A surface that sets an exposed strand beside a helix asks two things of a binder: partners for its backbone hydrogen bonds, and side chains that can cover hydrophobic residues without stranding nearby charges. Such a site was the subject of this work, in which a nanobody was designed against the peptidase M22 glycoprotease from Thermotogaceae. Every structure and binding effect described here was predicted by computer, and none was measured.

Target sequence: MKIFAIDTSTDTLVIAYSNEQNILTLNYRGVEKHASKIGPLVHEFLNMADVNKGSIDLFGCGVGPGSLTGLRIGIAFIQGMAHAFSKNVVAVTSSEVVAANFLYHQGEIVIVKKAREGYVYIACYKENTEMLKPSVMEFEKAKHFVQTLNNPIVVGDAKKLFEHIAQTAPDELEAIRGEVLLNKVFEKIKSKSILKPHELEPLYLQKSIAEMNFEKRKSKG

Starting nanobody: DVQLVESGGGLVQAGGSLRLSCAASGFTFSSYSMYWGRQAPGKGREWVSGIFTDPNATAYASSVKGRFTISRDNAKNTLYLQMNNLKPEDTALYYCAKPKDPGGTTLGGFASYYWGQGTQVTVSS

Computed backbone of the complex, before any changes:
Amino acid sequence: MKIFAIDTSTDTLVIAYSNEQNILTLNYRGVEKHASKIGPLVHEFLNMADVNKGSIDLFGCGVGPGSLTGLRIGIAFIQGMAHAFSKNVVAVTSSEVVAANFLYHQGEIVIVKKAREGYVYIACYKENTEMLKPSVMEFEKAKHFVQTLNNPIVVGDAKKLFEHIAQTAPDELEAIRGEVLLNKVFEKIKSKSILKPHELEPLYLQKSIAEMNFEKRKSKG
Amino acid sequence: DVQLVESGGGLVQAGGSLRLSCAASGFTFSSYSMYWGRQAPGKGREWVSGIFTDPNATAYASSVKGRFTISRDNAKNTLYLQMNNLKPEDTALYYCAKPKDPGGTTLGGFASYYWGQGTQVTVSS
Repeated sequence: MKIFAIDTSTDTLVIAYSNEQNILTLNYRGVEKHASKIGPLVHEFLNMADVNKGSIDLFGCGVGPGSLTGLRIGIAFIQGMAHAFSKNVVAVTSSEVVAANFLYHQGEIVIVKKAREGYVYIACYKENTEMLKPSVMEFEKAKHFVQTLNNPIVVGDAKKLFEHIAQTAPDELEAIRGEVLLNKVFEKIKSKSILKPHELEPLYLQKSIAEMNFEKRKSKG
Repeated sequence: DVQLVESGGGLVQAGGSLRLSCAASGFTFSSYSMYWGRQAPGKGREWVSGIFTDPNATAYASSVKGRFTISRDNAKNTLYLQMNNLKPEDTALYYCAKPKDPGGTTLGGFASYYWGQGTQVTVSS
């Protein structure tokens, strides 16, 4: 099976390809990603890999949390490629990819990223099991959640906010690795978590905030 | 008049290091992505690594990632491959490659590139 995947959730563009025999990955660390950069880089990457775009069986895409502008660019690109060749897609959260960097940690992996003022994106994993799916949370609630855990390690660009209540991981363990992204795509294929291209969308944590505010109003009434 | 001249190959024990160089001429070096490929005895040619016109964009085959580092010096028109922790399966003729068109190639495989003559790397166990 030939799989092409990207992640655009961070300032590093990650591109990966697998054909079961070979894995090729590309990292590009650019400032403020560009719609103009992703196309040429993918074109050159696939040429390097000697890959006909039509021969790709399935497309994987990182859906965040992360840079919303970056995510929209990457998702639209994958939607366009998959639609053009009548292929399906797999959504992979950037949090589950980061959590997989901690293969030998037996406690909780807490991924925290900066969100709007007073909020963090948060997810939690233990032994490849999702303890808390990626969500937006007020900082004090997120801090309380982490304090209930047994042996947490906190990772992500908001980790400093938690350094007084849990150990934090080095920046190197925050990376989206192309090989790990591909492995997560394979896991989603095995679990039959396959989407049509139009169903691929960024993790809508902004809607979650609006939904929480709506629920607050209802519970007061 | 594209010329690509590889050097730096040799015989090395497993776990050792080598640095390959590719001296390029006959084109505007900084305008092209550059690549390393290799061919082991009795096997087909395979891609090893690539570096783009922006040197922060680099690609690797998974078999070499973490051990090999591609770089370029545009002032010297030279492509490099630092190879660390070499293994017997890295034994191959290593080639420098330039795409025929700037900014990428048509989907035509190895024929879409200019290739050097190669430099032999032999890793003994």

Residues are numbered sequentially along each chain, not by an antibody scheme. At the start, the binder's T58, Y60 and S62 paired backbone to backbone with the target strand at N27, T25 and I23. Binder Y35, W47, F52 and A59 covered a hydrophobic patch that included target L26, L41 and M48, while CDR3 reached toward target H43, N47 and D50. Each variant was made from the best design so far, called the parent, and compared with it.

The first variant combined D54->I and A59->L in CDR2. D54 had lain against target Y28, hydrogen-bonded to it and formed a salt bridge with target K37, while A59 had rested on target L26 and M48. The variant ranked far worse. No reliable bound structure emerged. Isoleucine cannot supply aspartate's polar interactions, and leucine may have crowded the patch, but the two effects were not separated.

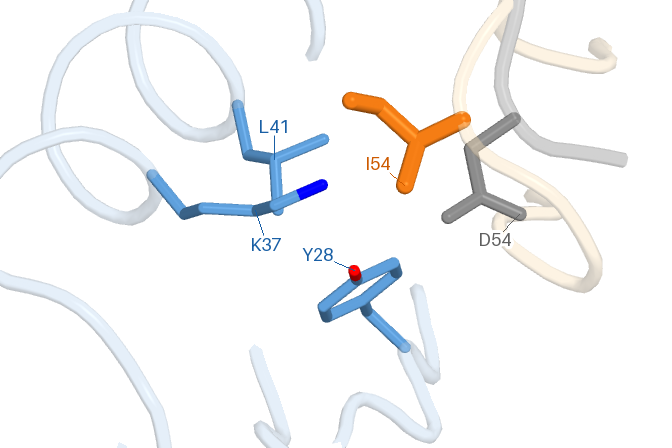
D54->I overlaid on the parent's pose near target Y28, K37 and L41, with the old side chain gray, the new one orange and target residues blue. In every panel, a dashed line is a polar contact in that particular model; the description keeps to bonds found in a majority of the models.

In CDR3, K100->R changed a residue with no lasting target contact, and T106->D changed one that grazed target N47. Predicted affinity rose, and this variant became the parent. Neither new side chain held a steady contact, so the interface offered no direct explanation.

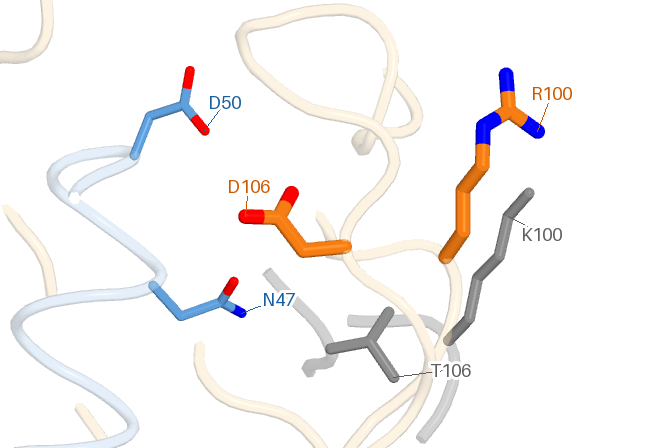
K100->R and T106->D, with target N47 and D50.

P99->L replaced a CDR3 proline that had no regular partner on the target. The calculation disfavored it, and the parent was retained. The leucine only brushed target N47, perhaps too little in this setting to repay the loss of proline's backbone rigidity.

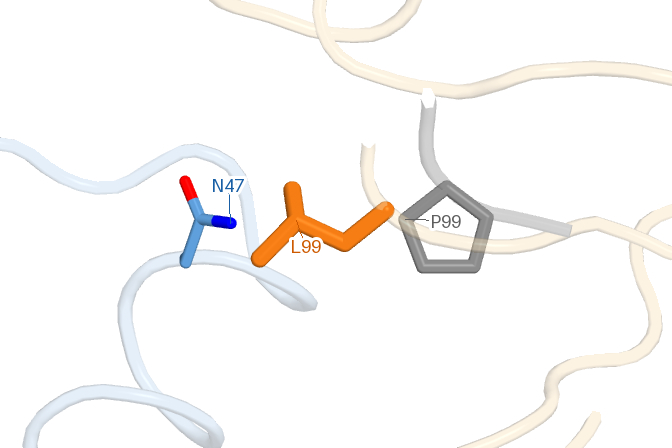
P99->L beside target N47.

G50->D and N56->M came together in CDR2, where the glycine had lightly touched target M48 and the asparagine had leaned on target Y28. Predicted affinity fell steeply, and the binder could not be placed with confidence. A carboxylate next to a hydrophobic patch would be costly to bury, although the methionine may also have contributed.

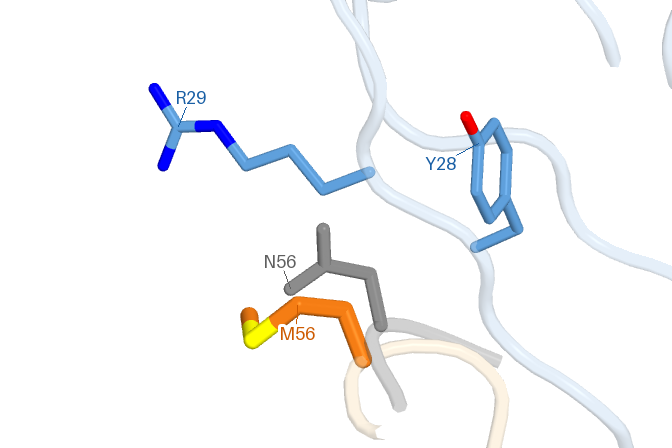
N56->M overlaid on the parent's pose, with target Y28 and R29.

T105->L altered a CDR3 threonine that had hydrogen-bonded to target H43 and N47 in the starting design but had no persistent contact in the parent. It ranked far worse, with no dependable binding geometry. The parent's contacts did not account for this; the small polar side chain may have helped shape the loop.

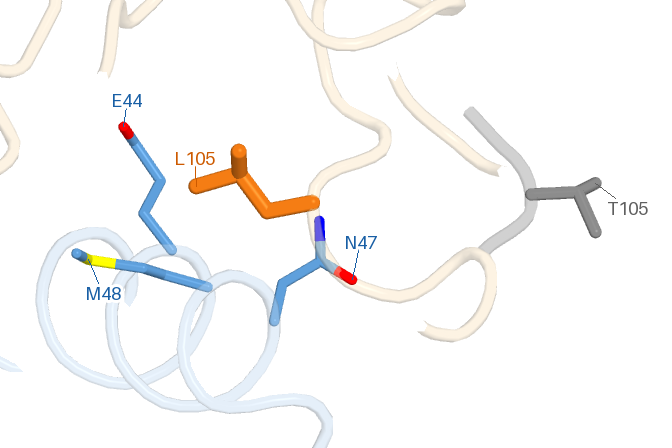
T105->L overlaid on the parent's pose, with target E44, N47 and M48.

The next variant carried T58->N in CDR2 and G109->H in CDR3. Both old residues had bonded through their backbones, to target N27 and D50 respectively. Predicted affinity fell. Both bonds survived, as main-chain bonds often do when side chains change, and binder Y113 gained a hydrogen bond to the backbone of target N47. The cost therefore probably lay elsewhere, possibly in the backbone shapes that the new residues preferred.

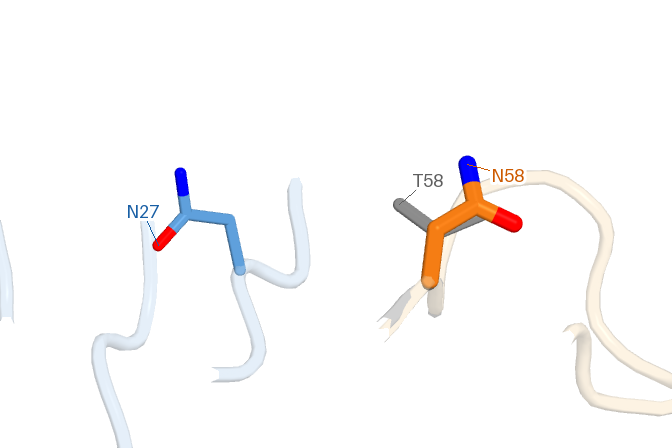
T58->N beside target N27.

G104->V was paired with the reversion D106->T, at two CDR3 positions that did not consistently touch the target. The pair was strongly disfavored by the calculation, and the complex became uncertain. Since threonine at 106 had been compatible with the starting pose, suspicion fell more on the valine, which cannot adopt many of glycine's backbone angles.

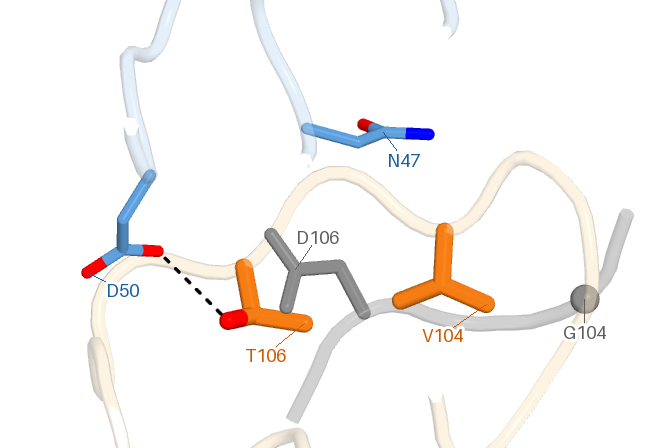
G104->V and D106->T, with target N47 and D50.

T58->N appeared again, now with A57->L. The alanine had sat against target Y28, and the threonine had paired with the backbone of target N27. This variant ranked far worse and yielded no trustworthy pose. N58 had earlier preserved the strand pairing, which suggested that the bulkier residue at 57 was the greater problem.

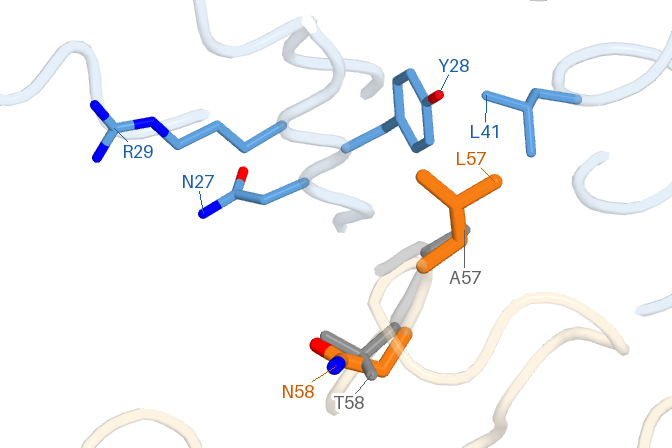
A57->L and T58->N overlaid on the parent's pose, with target N27, Y28, R29 and L41.

D106->N and Y113->F removed a charge and a hydroxyl from CDR3. D106 had lacked a steady partner, and Y113 had skimmed target N47 and M48. Predicted affinity fell sharply, leaving no well-defined complex. Such light contacts did not explain so large an effect. Both variants that gave up D106 had fared badly, hinting that its charge mattered, but each carried a second mutation.

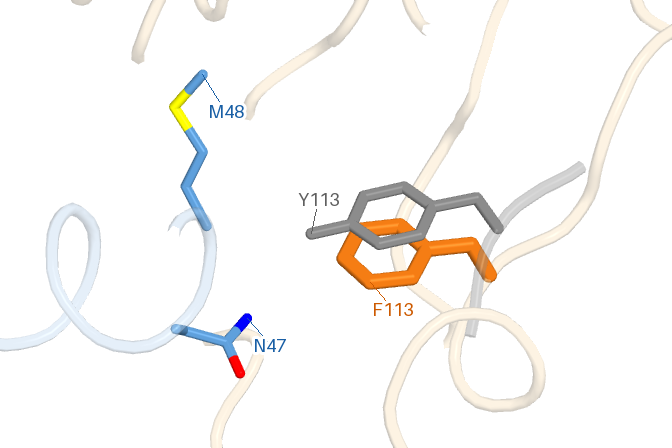
Y113->F beside target N47 and M48.

Another CDR3 pair followed: L107->A, at a leucine with no sustained target contact, and Y113->H, at the tyrosine bordering target N47 and M48. The variant ranked better and became the parent. A107 stayed unengaged, and H113 touched the same residues just as lightly. Elsewhere, binder S33 and F52 settled against target M48 and binder W47 against target L24, while binder T58 lost its backbone bond to target N27. The benefit may have come from this reseating, though neither mutation could be credited alone.

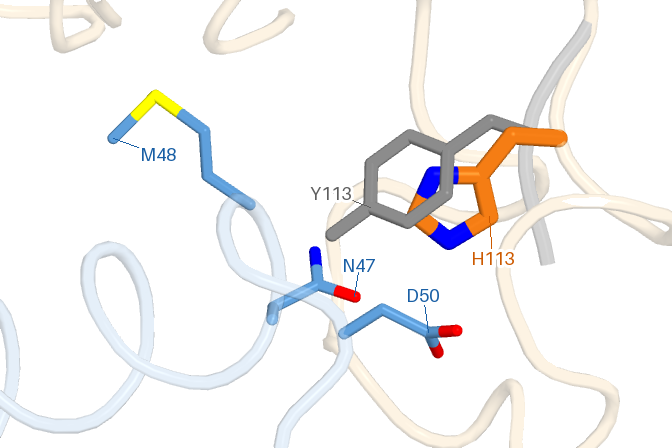
Y113->H near target N47, M48 and D50, with the old binder overlaid on the new pose.

T58->L changed a residue that now only grazed target T25, L26 and N27. The calculation favored it, and it was carried forward. The leucine's contacts were equally light, but the surroundings shifted. Binder S33 traded packing on target M48 for a hydrogen bond to target E44, binder D54 regained its salt bridge with target K37, and binder A59 again met target M48. Hydrogen bonds from binder W47 to the target M48 backbone and from binder T53 to target E44 disappeared. The gain thus appeared to be indirect.

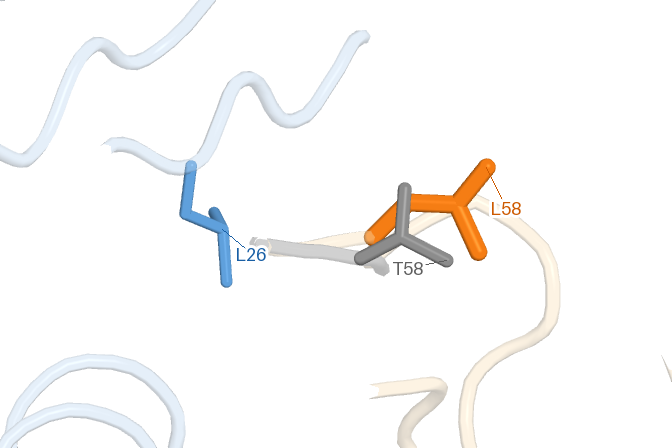
T58->L beside target L26.

F52->R replaced the CDR2 ring that lay among target L26, L41, E44, F45 and M48. Predicted affinity fell a long way, and no convincing pose remained. Although arginine could in principle pair with target E44, its charged end probably suited this largely hydrophobic hollow poorly.

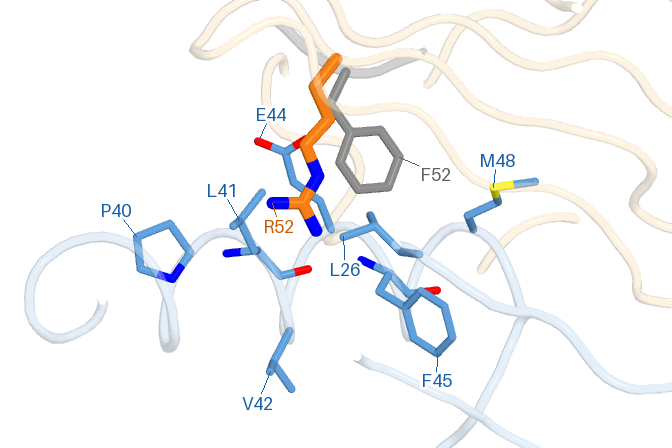
F52->R overlaid on the parent's pose, with target residues including L26, L41, E44, F45 and M48.

F52->Y added a hydroxyl to that same ring, alongside D54->L at the aspartate that engaged target Y28 and K37. The variant ranked far worse, and its placement was unresolved. Burying the hydroxyl, losing the salt bridge, or both could have been responsible. The result echoed the earlier variant with a hydrophobic residue at 54.

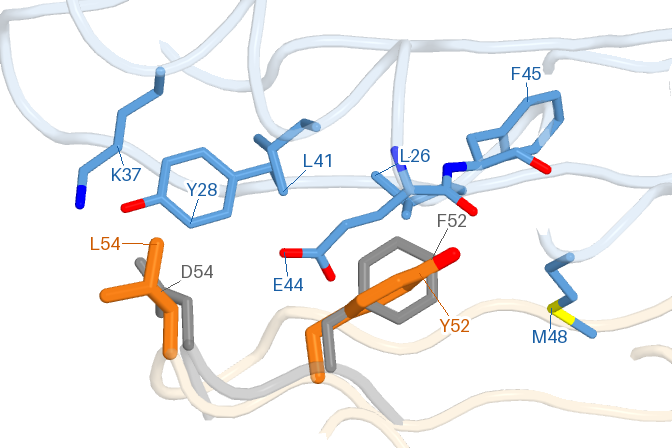
F52->Y and D54->L overlaid on the parent's pose, with target residues including L26, Y28, K37, E44 and M48.

P99->L returned in combination with S33->G in CDR1. The serine had hydrogen-bonded to target E44, and the proline still had no steady contact. Predicted affinity rose, and both mutations passed into the parent. G33 hardly reached target E44, but L99 now nestled against target N47 and M48, and binder H113 hydrogen-bonded to both the side chain and backbone of target N47. Binder F52, A59 and G104 lost interactions with target L41, M48 and N47, respectively. Because P99->L alone had ranked worse, its effect seemed to depend on context: the glycine may have made room, or the intervening mutations may have repositioned the loop.

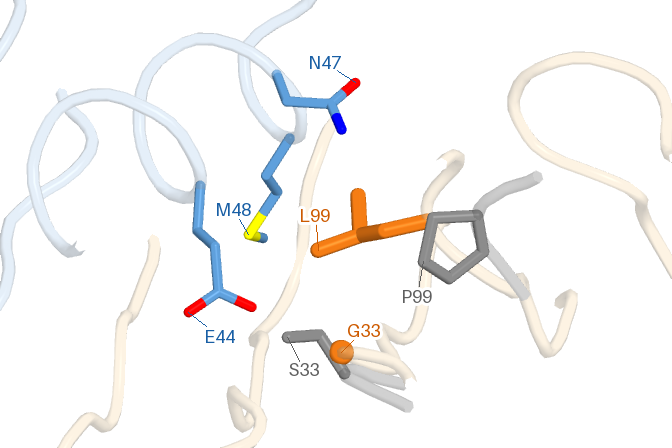
S33->G and P99->L, with target E44, N47 and M48.

G50->S and T53->I enlarged two CDR2 residues that had made glancing contact with target M48 and E44, respectively. The calculation strongly disfavored the pair and gave no secure pose, so the parent stood. Both variants that replaced G50 had ranked far worse, consistent with a lack of room there, though neither isolated that change.

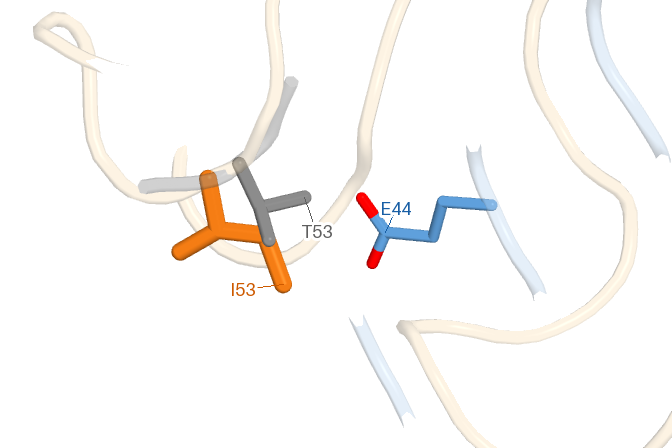
T53->I beside target E44.

The best design overall carried S33->G, T58->L, P99->L, K100->R, T106->D, L107->A and Y113->H. It ranked far better than the start, and its interface was predicted with confidence.

Final nanobody: DVQLVESGGGLVQAGGSLRLSCAASGFTFSSYGMYWGRQAPGKGREWVSGIFTDPNALAYASSVKGRFTISRDNAKNTLYLQMNNLKPEDTALYYCAKLRDPGGTDAGGFASHYWGQGTQVTVSS

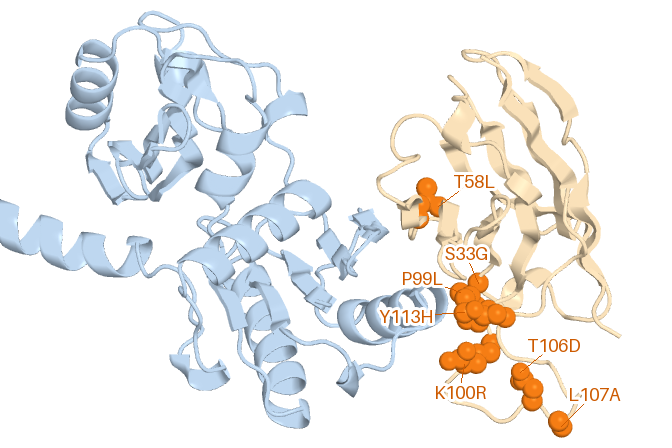
The final complex, with the target pale blue, the binder pale orange and the side chains that differ from the start as orange spheres.

For this target, the predictions favored an aromatic core: binder Y35 on target M48, binder W47 around target L24 and A49, and a phenylalanine at 52 against target L26, E44, F45 and M48. Along the strand, the backbones of binder Y60 and S62 paired with target T25 and I23, and binder K65 supplied a positive charge for target E179. Around target Y28 and K37, they favored aspartate at 54, with asparagine at 56 and alanine at 57. At target N47, the preferred design combined packing from L99, in the company of G33, with hydrogen bonds from R100 and H113. Leucine was preferred to threonine at 58.

The predictions disfavored arginine at 52 and leucine at 105. On the weaker evidence of paired mutations, they also argued against hydrophobic residues at 54, larger side chains at 50, 57 and 59, and replacing G104 or D106, even though those loop residues had no steady hold on the target.